Sequence changes in a minibinder against a Physalacriaceae LEA-2 domain protein

The target is a late embryogenesis abundant protein of the LEA-2 subgroup, from Physalacriaceae: MLFGSLFLSLVALVSGTQTSSTGEPVVDLSIGPISNITVDISLKSLINNLVDVSFTVTNFIPAELTLDRIVTSAGVNNTVYASLDHNFTQPLVIPFFGHENTGIIQNVALTQGALASLEIVPLKYLDVFNTTMYLRWGTVSGANGIPWNHTVTQSDVSTTYKLALGKEDAP

The starting binder has 82 residues: NEEVIFDEDGGYLEAELNWDKETLEKVIKYLRKLLKKMENEDEEEDEEYDEYLQEIMEEYGGPRLRRVLRQAIKKFERMLNQ

The predicted pose of the binder on its target:
């Protein structure tokens, strides 16, 4: 009882350091807000509607967080353009008050299709809808911890689109 | 060494999110060149370049790739002319 209330209060305090006031908090408070989305669009992406995505997750609480799975959708004007359900083979360990990049998450589906999605590229942002982060808090180097699953919604997340139209073979 | 934003012969291309007129024109030009290569079978292409296109055409079909490229060019041209 007190455990859950204390944790939520702590999360609210850390989230209060965010300067975003464009929207009301959803039922769950934001934790480790998503930032700096990068979307890699390849020539194949135009045909198969799959892109590679990476982003940064920030931890605003005074406890280590470990992210095991993220289920998210993103888009513009309440229209979903991408959806993702990713299990981290190596859970993402986020230090207290720190941040960590997810690395490249491959084969993310463009739900409106790659061609339609080109129209939102100039906007340089995505809204993140109905994101569920399957977290453990209080981990020690990713071990143990207490399960804590949160749904968050974020607006106006800075997004960089990279267009890889040639042969992008990483040596 | 800086990232290559646009390369007519291939390579890594990073297009800025604002997609200004210059960037859109380069992307359109690149896609048209690619489409022309597929339709005319010019033998002066780089081996790596041909191998990449060949791989995509084998997996998805040449006609399908050409159709998608035409649609992408049309979409970018519409964006350019706003």

The site on the target comprises helical segments around L43 to N48 and L115 to P122, nearby K124, and a strand from T160 to L165 that leads into a loop, G166 to D169. All structures and outcomes described here are model predictions, not experimental results. Each mutant is made from, and compared with, the best design so far, called the template. Changed residues always belong to the binder.

The first mutant combines D9->E, L34->V, Y60->M and R64->N, and predicted affinity decreases sharply. No reliable complex is modelled, so only the old contacts can be read. Binder L34 rests on target L43, R64 lies against target I47, and Y60 covers target K44, I47 and N48, hydrogen bonding to the last. Losing that aromatic ring and its hydroxyl may be costly, but the changes cannot be separated. The starting design remains the template.

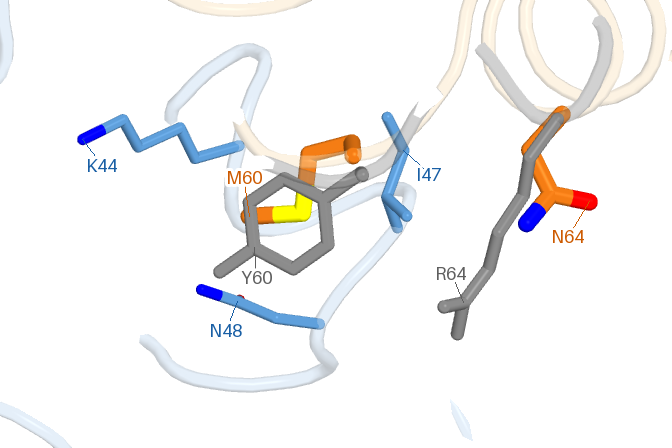
Y60->M and R64->N near target K44, I47 and N48, with old side chains in gray, new ones in orange and target residues in blue. Here and below, any dashes link polar atoms that lie close in one sampled model; the text goes by what most predictions agree on, which may be fewer bonds.

Y52->H, in the second helix, is predicted to be deleterious. The tyrosine lies against target L43 and G166, whereas histidine only grazes target G166 and K167. The smaller, more polar ring probably cannot span the gap between the target's helix and loop. The change is discarded.

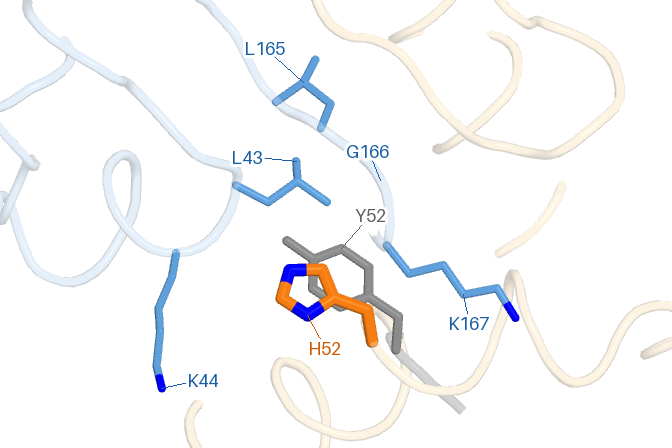
Y52->H beside target L43, G166 and K167.

With W19->D, in a binder loop, predicted affinity increases. Tryptophan sits against target V121 and L163, while aspartate only brushes target P122, and the salt bridge from binder E48 to target K167 disappears. These losses do not explain the gain, although removing a bulky ring may let the loop settle better. This mutant becomes the template.

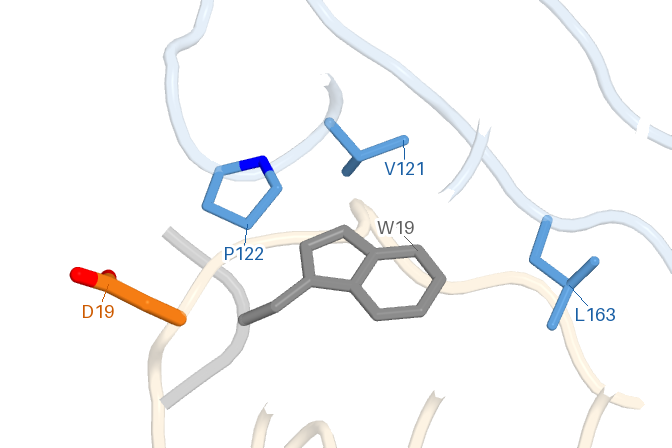
W19->D near target V121, P122 and L163.

V68->T, in the third helix, leaves predicted binding unchanged. Threonine has nearly the shape of valine and meets the same target residues, L46 and I47, so a hydroxyl seems tolerable here. The template keeps valine.

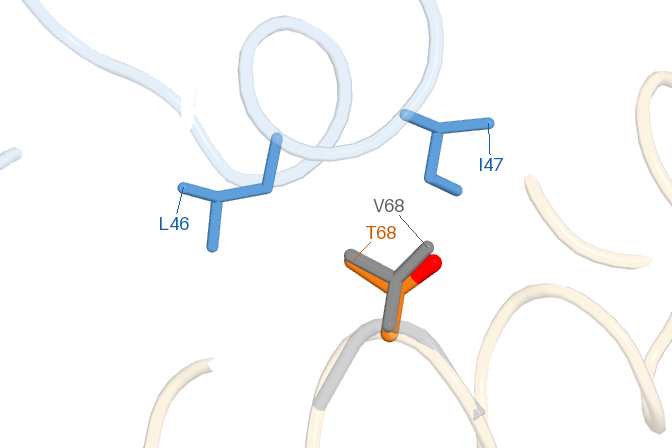
V68->T next to target L46 and I47.

R64->I is predicted to be neutral. Arginine leans on target I47, which isoleucine scarcely reaches, and binder D50 gains contact with target K167. The arginine contact therefore appears dispensable, though the change is not adopted.

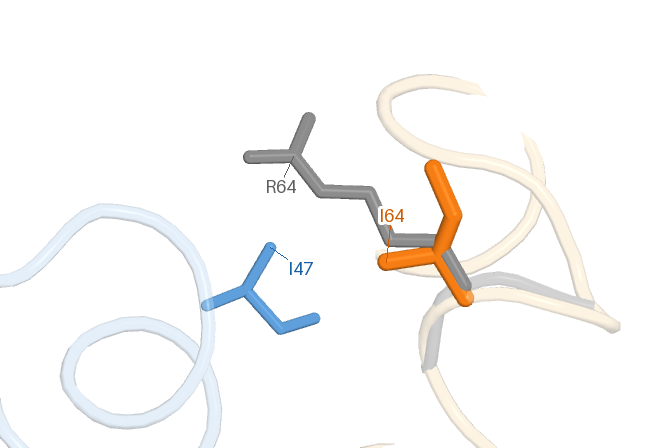
R64->I beside target I47.

When E16->W, Y52->Q, I56->E and R64->W are combined, the modelled interface deteriorates severely. On the binder's second strand, W16 extends a contact with target T160 to T38, Y161 and K162, and in the third helix W64 stays on target I47. However, Q52 and E56 both lose target L43, and binder Y60 loses its hydrogen bond to target N48. Polar replacements over a hydrophobic patch plausibly outweigh any added surface, including new salt bridges elsewhere. None of the changes is kept.

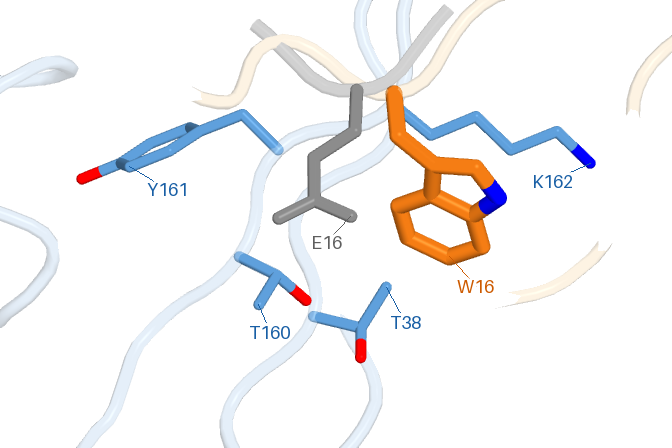
E16->W beside target T38, T160, Y161 and K162.

After Y30->M, in the first helix, predicted affinity is about the same. Methionine preserves the contact with target L165 but gives up the hydrogen bond to the backbone of target G166, suggesting that nonpolar cover matters more here than the hydroxyl. The template stands.

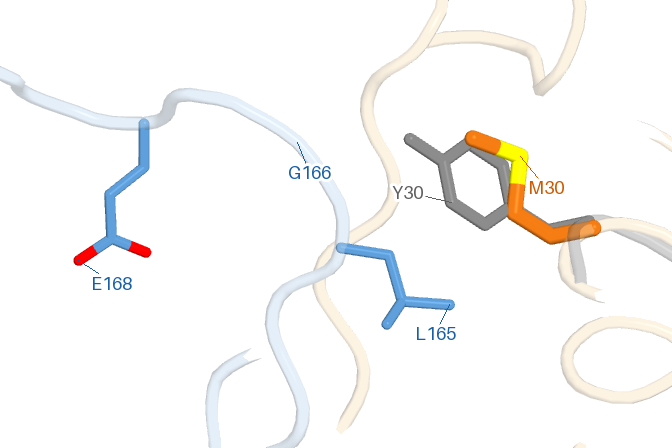
Y30->M near target L165, G166 and E168.

The combination of E3->H, A15->S, L17->Y and K75->L reduces predicted binding. The binder shifts, and the backbone hydrogen bonds from its positions 13, 15 and 17 to target L165, L163 and Y161 are lost. Y17 still meets target V121 and L163 and adds P122. L75 stays on target L118 but cannot pair with target E119, a role that binder R78 takes up. Position 3 is off the interface. Disturbed strand pairing is a likely cause, and the mutant is dropped.

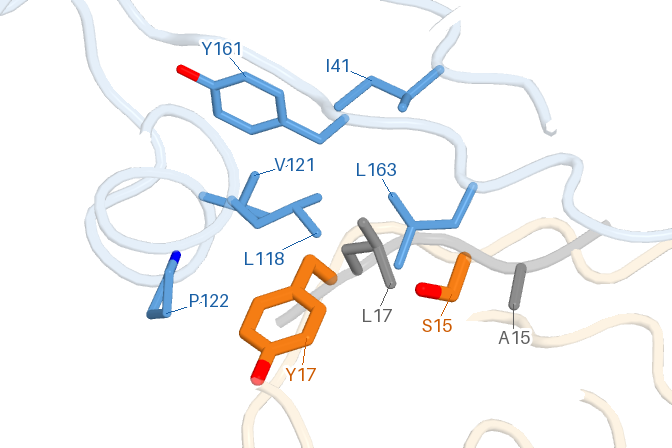
L17->Y and A15->S near target V121, P122, Y161 and L163.

Y12->R, L34->A, K75->R and F76->E together are predicted to be deleterious. R12 moves from target K167 to G166 and E168, and R75 keeps the salt bridge with target E119 while adding a hydrogen bond to the backbone of target L115. Meanwhile, A34 no longer reaches target L43, and E76 retains little of the phenylalanine's contact with target L118. The lost hydrophobic cover may be responsible. The template is retained.

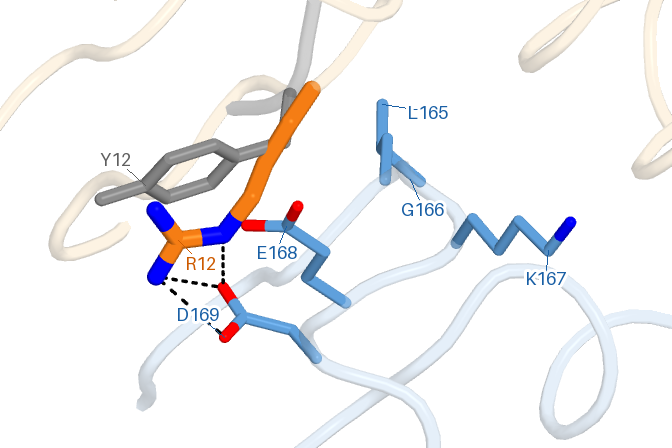
Y12->R beside the target loop from G166 to D169.

With I5->E, Y12->W, N18->G and V68->T, the modelled interface improves. Position 5 stays clear of the target, W12 rests on target K167 as the tyrosine did, and G18 lightly meets target V121, P122 and K124. T68 adds target L115 to its contacts. Elsewhere, binder Y52 hydrogen bonds to the backbone of target K44 and binder R78 pairs with target E119, while binder L34 leaves target L43. Since V68->T alone is neutral, the gain probably involves the other changes, perhaps through loop flexibility at G18. All four enter the template.

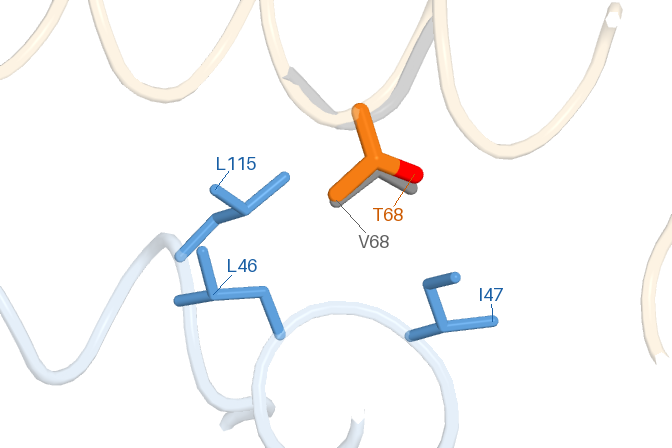
V68->T among target L46, I47 and L115.

For L24->F, E41->A and M79->L, predicted binding is improved. In the first helix, F24 just reaches target P122, which leucine did not, while position 41 remains away from the target. L79 replaces methionine against the same proline, and binder D19 now settles on it too. Closer enclosure of the nonpolar proline ring could account for the gain, though no change is isolated. All three are carried forward.

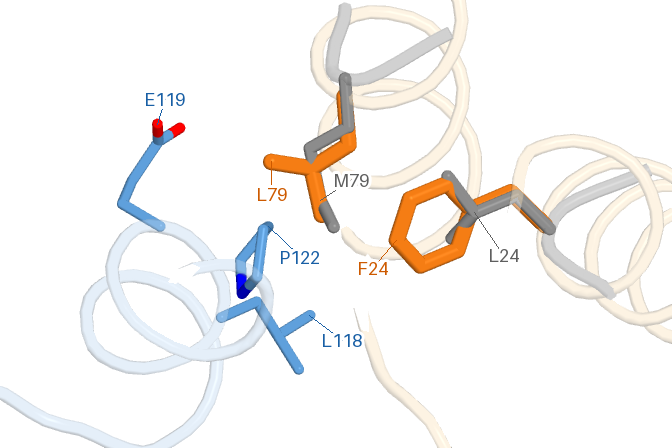
M79->L and L24->F near target L118, E119 and P122.

E43->K has no appreciable effect on predicted affinity. Neither side chain at this first-helix position engages the target, consistent with a tolerated charge reversal. The template is unaltered.

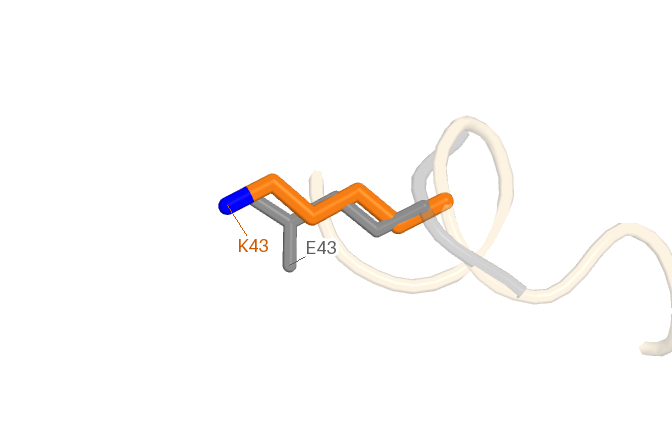
E43->K, with no target residue close enough to be drawn.

On introducing L65->E, predicted affinity decreases. This third-helix leucine bridges target L43 and I47, whereas glutamate keeps only I47. Binder L34 and Y60 move onto target L43, but the salt bridge from binder E55 to target K44 is lost, as is the contact of binder L31 with target L165. A carboxylate is probably costly to bury on this nonpolar surface, and leucine stays.

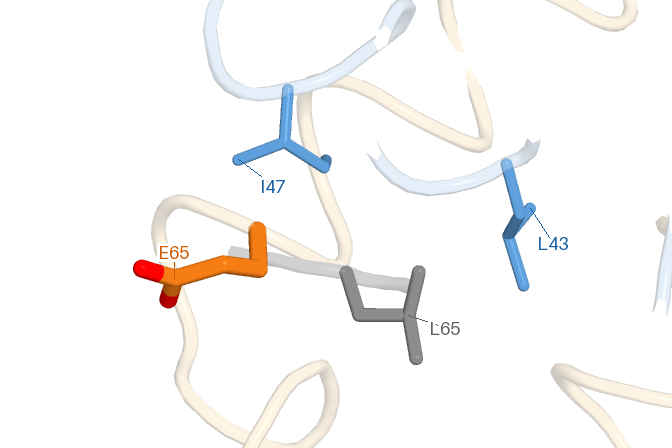
L65->E facing target L43 and I47.

E14->D, V27->F, Y52->H and K75->F in combination are predicted to be strongly deleterious. The mutant has no dependable modelled placement. In the template, E14 and K75 form salt bridges with target K167 and E119, V27 sits on target L163, and Y52 spans target L43 and G166 to E168. Y52->H is already unfavorable alone, and phenylalanine may crowd position 27, but their shares are unknown. The mutant is set aside.

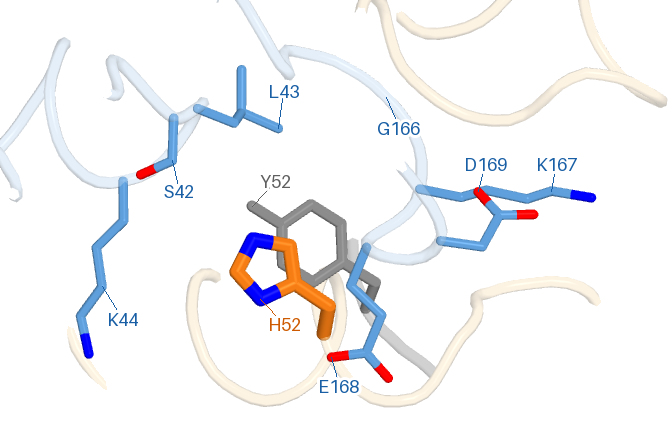
Y52->H near target L43 and the loop from G166 to D169.

With E14->Q, F24->Y, F76->L and L79->F, predicted binding is essentially unchanged. Q14 gives up the salt bridge with target K167, and Y24 remains peripheral, near target V121 and P122. L76 and F79 preserve the contacts with target L118 and P122, respectively. These positions seem to accept either aliphatic or aromatic side chains, though opposing effects could cancel. The template is not replaced.

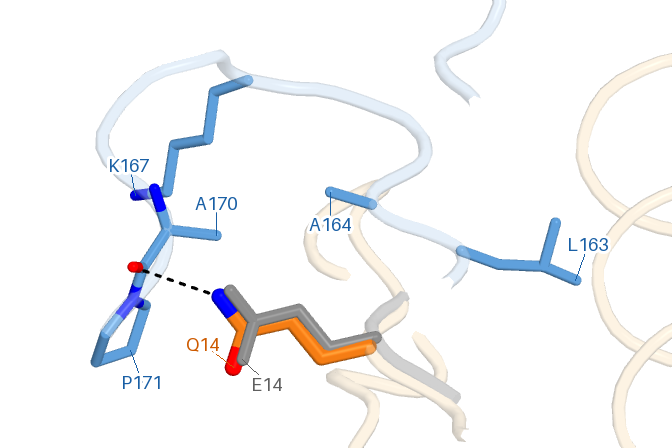
E14->Q near target L163, K167 and A170.

The best design carries I5->E, Y12->W, N18->G, W19->D, L24->F, E41->A, V68->T and M79->L. Its predicted binding is greatly improved over the start, and its interface is modelled with confidence, with binder D19 now forming a salt bridge to target K124.

Its sequence is: NEEVEFDEDGGWLEAELGDDKETFEKVIKYLRKLLKKMENADEEEDEEYDEYLQEIMEEYGGPRLRRTLRQAIKKFERLLNQ

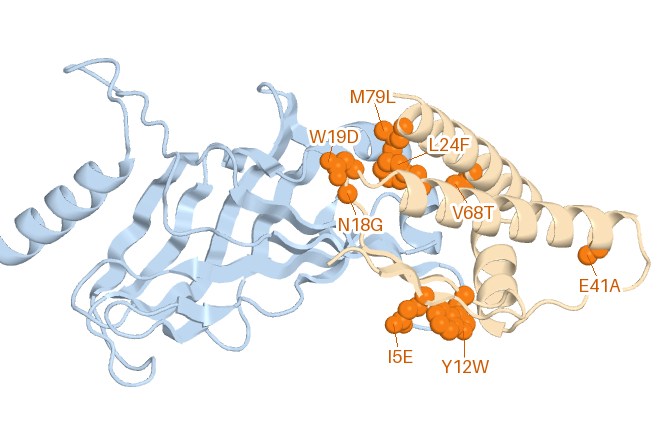
The final complex, with the target in pale blue, the binder in pale orange and side chains that differ from the start as orange spheres.

Overall, the predictions favor a binder that pairs its backbone with the target strand and covers the neighboring hydrophobic surfaces. Binder L13, A15 and L17 hydrogen bond to target L165, L163 and Y161, with nonpolar support from binder V27, Y30 and L31. Around target L43 and I47, single changes support tyrosine at binder position 52 and leucine at 65, while evidence for I56 and Y60 comes only from combined changes. Target L118 and P122 suit hydrophobic side chains at binder positions 76 and 79, and aspartate is preferred to tryptophan at 19. At the rim, binder E55 and E59 complement target K44, and binder K75 and R78 complement target E119. Binder positions 30, 43, 64 and 68 tolerate the single changes tried. The predictions disfavor smaller polar residues at 52, charge against the target's hydrophobic patches, and changes that disturb the strand pairing.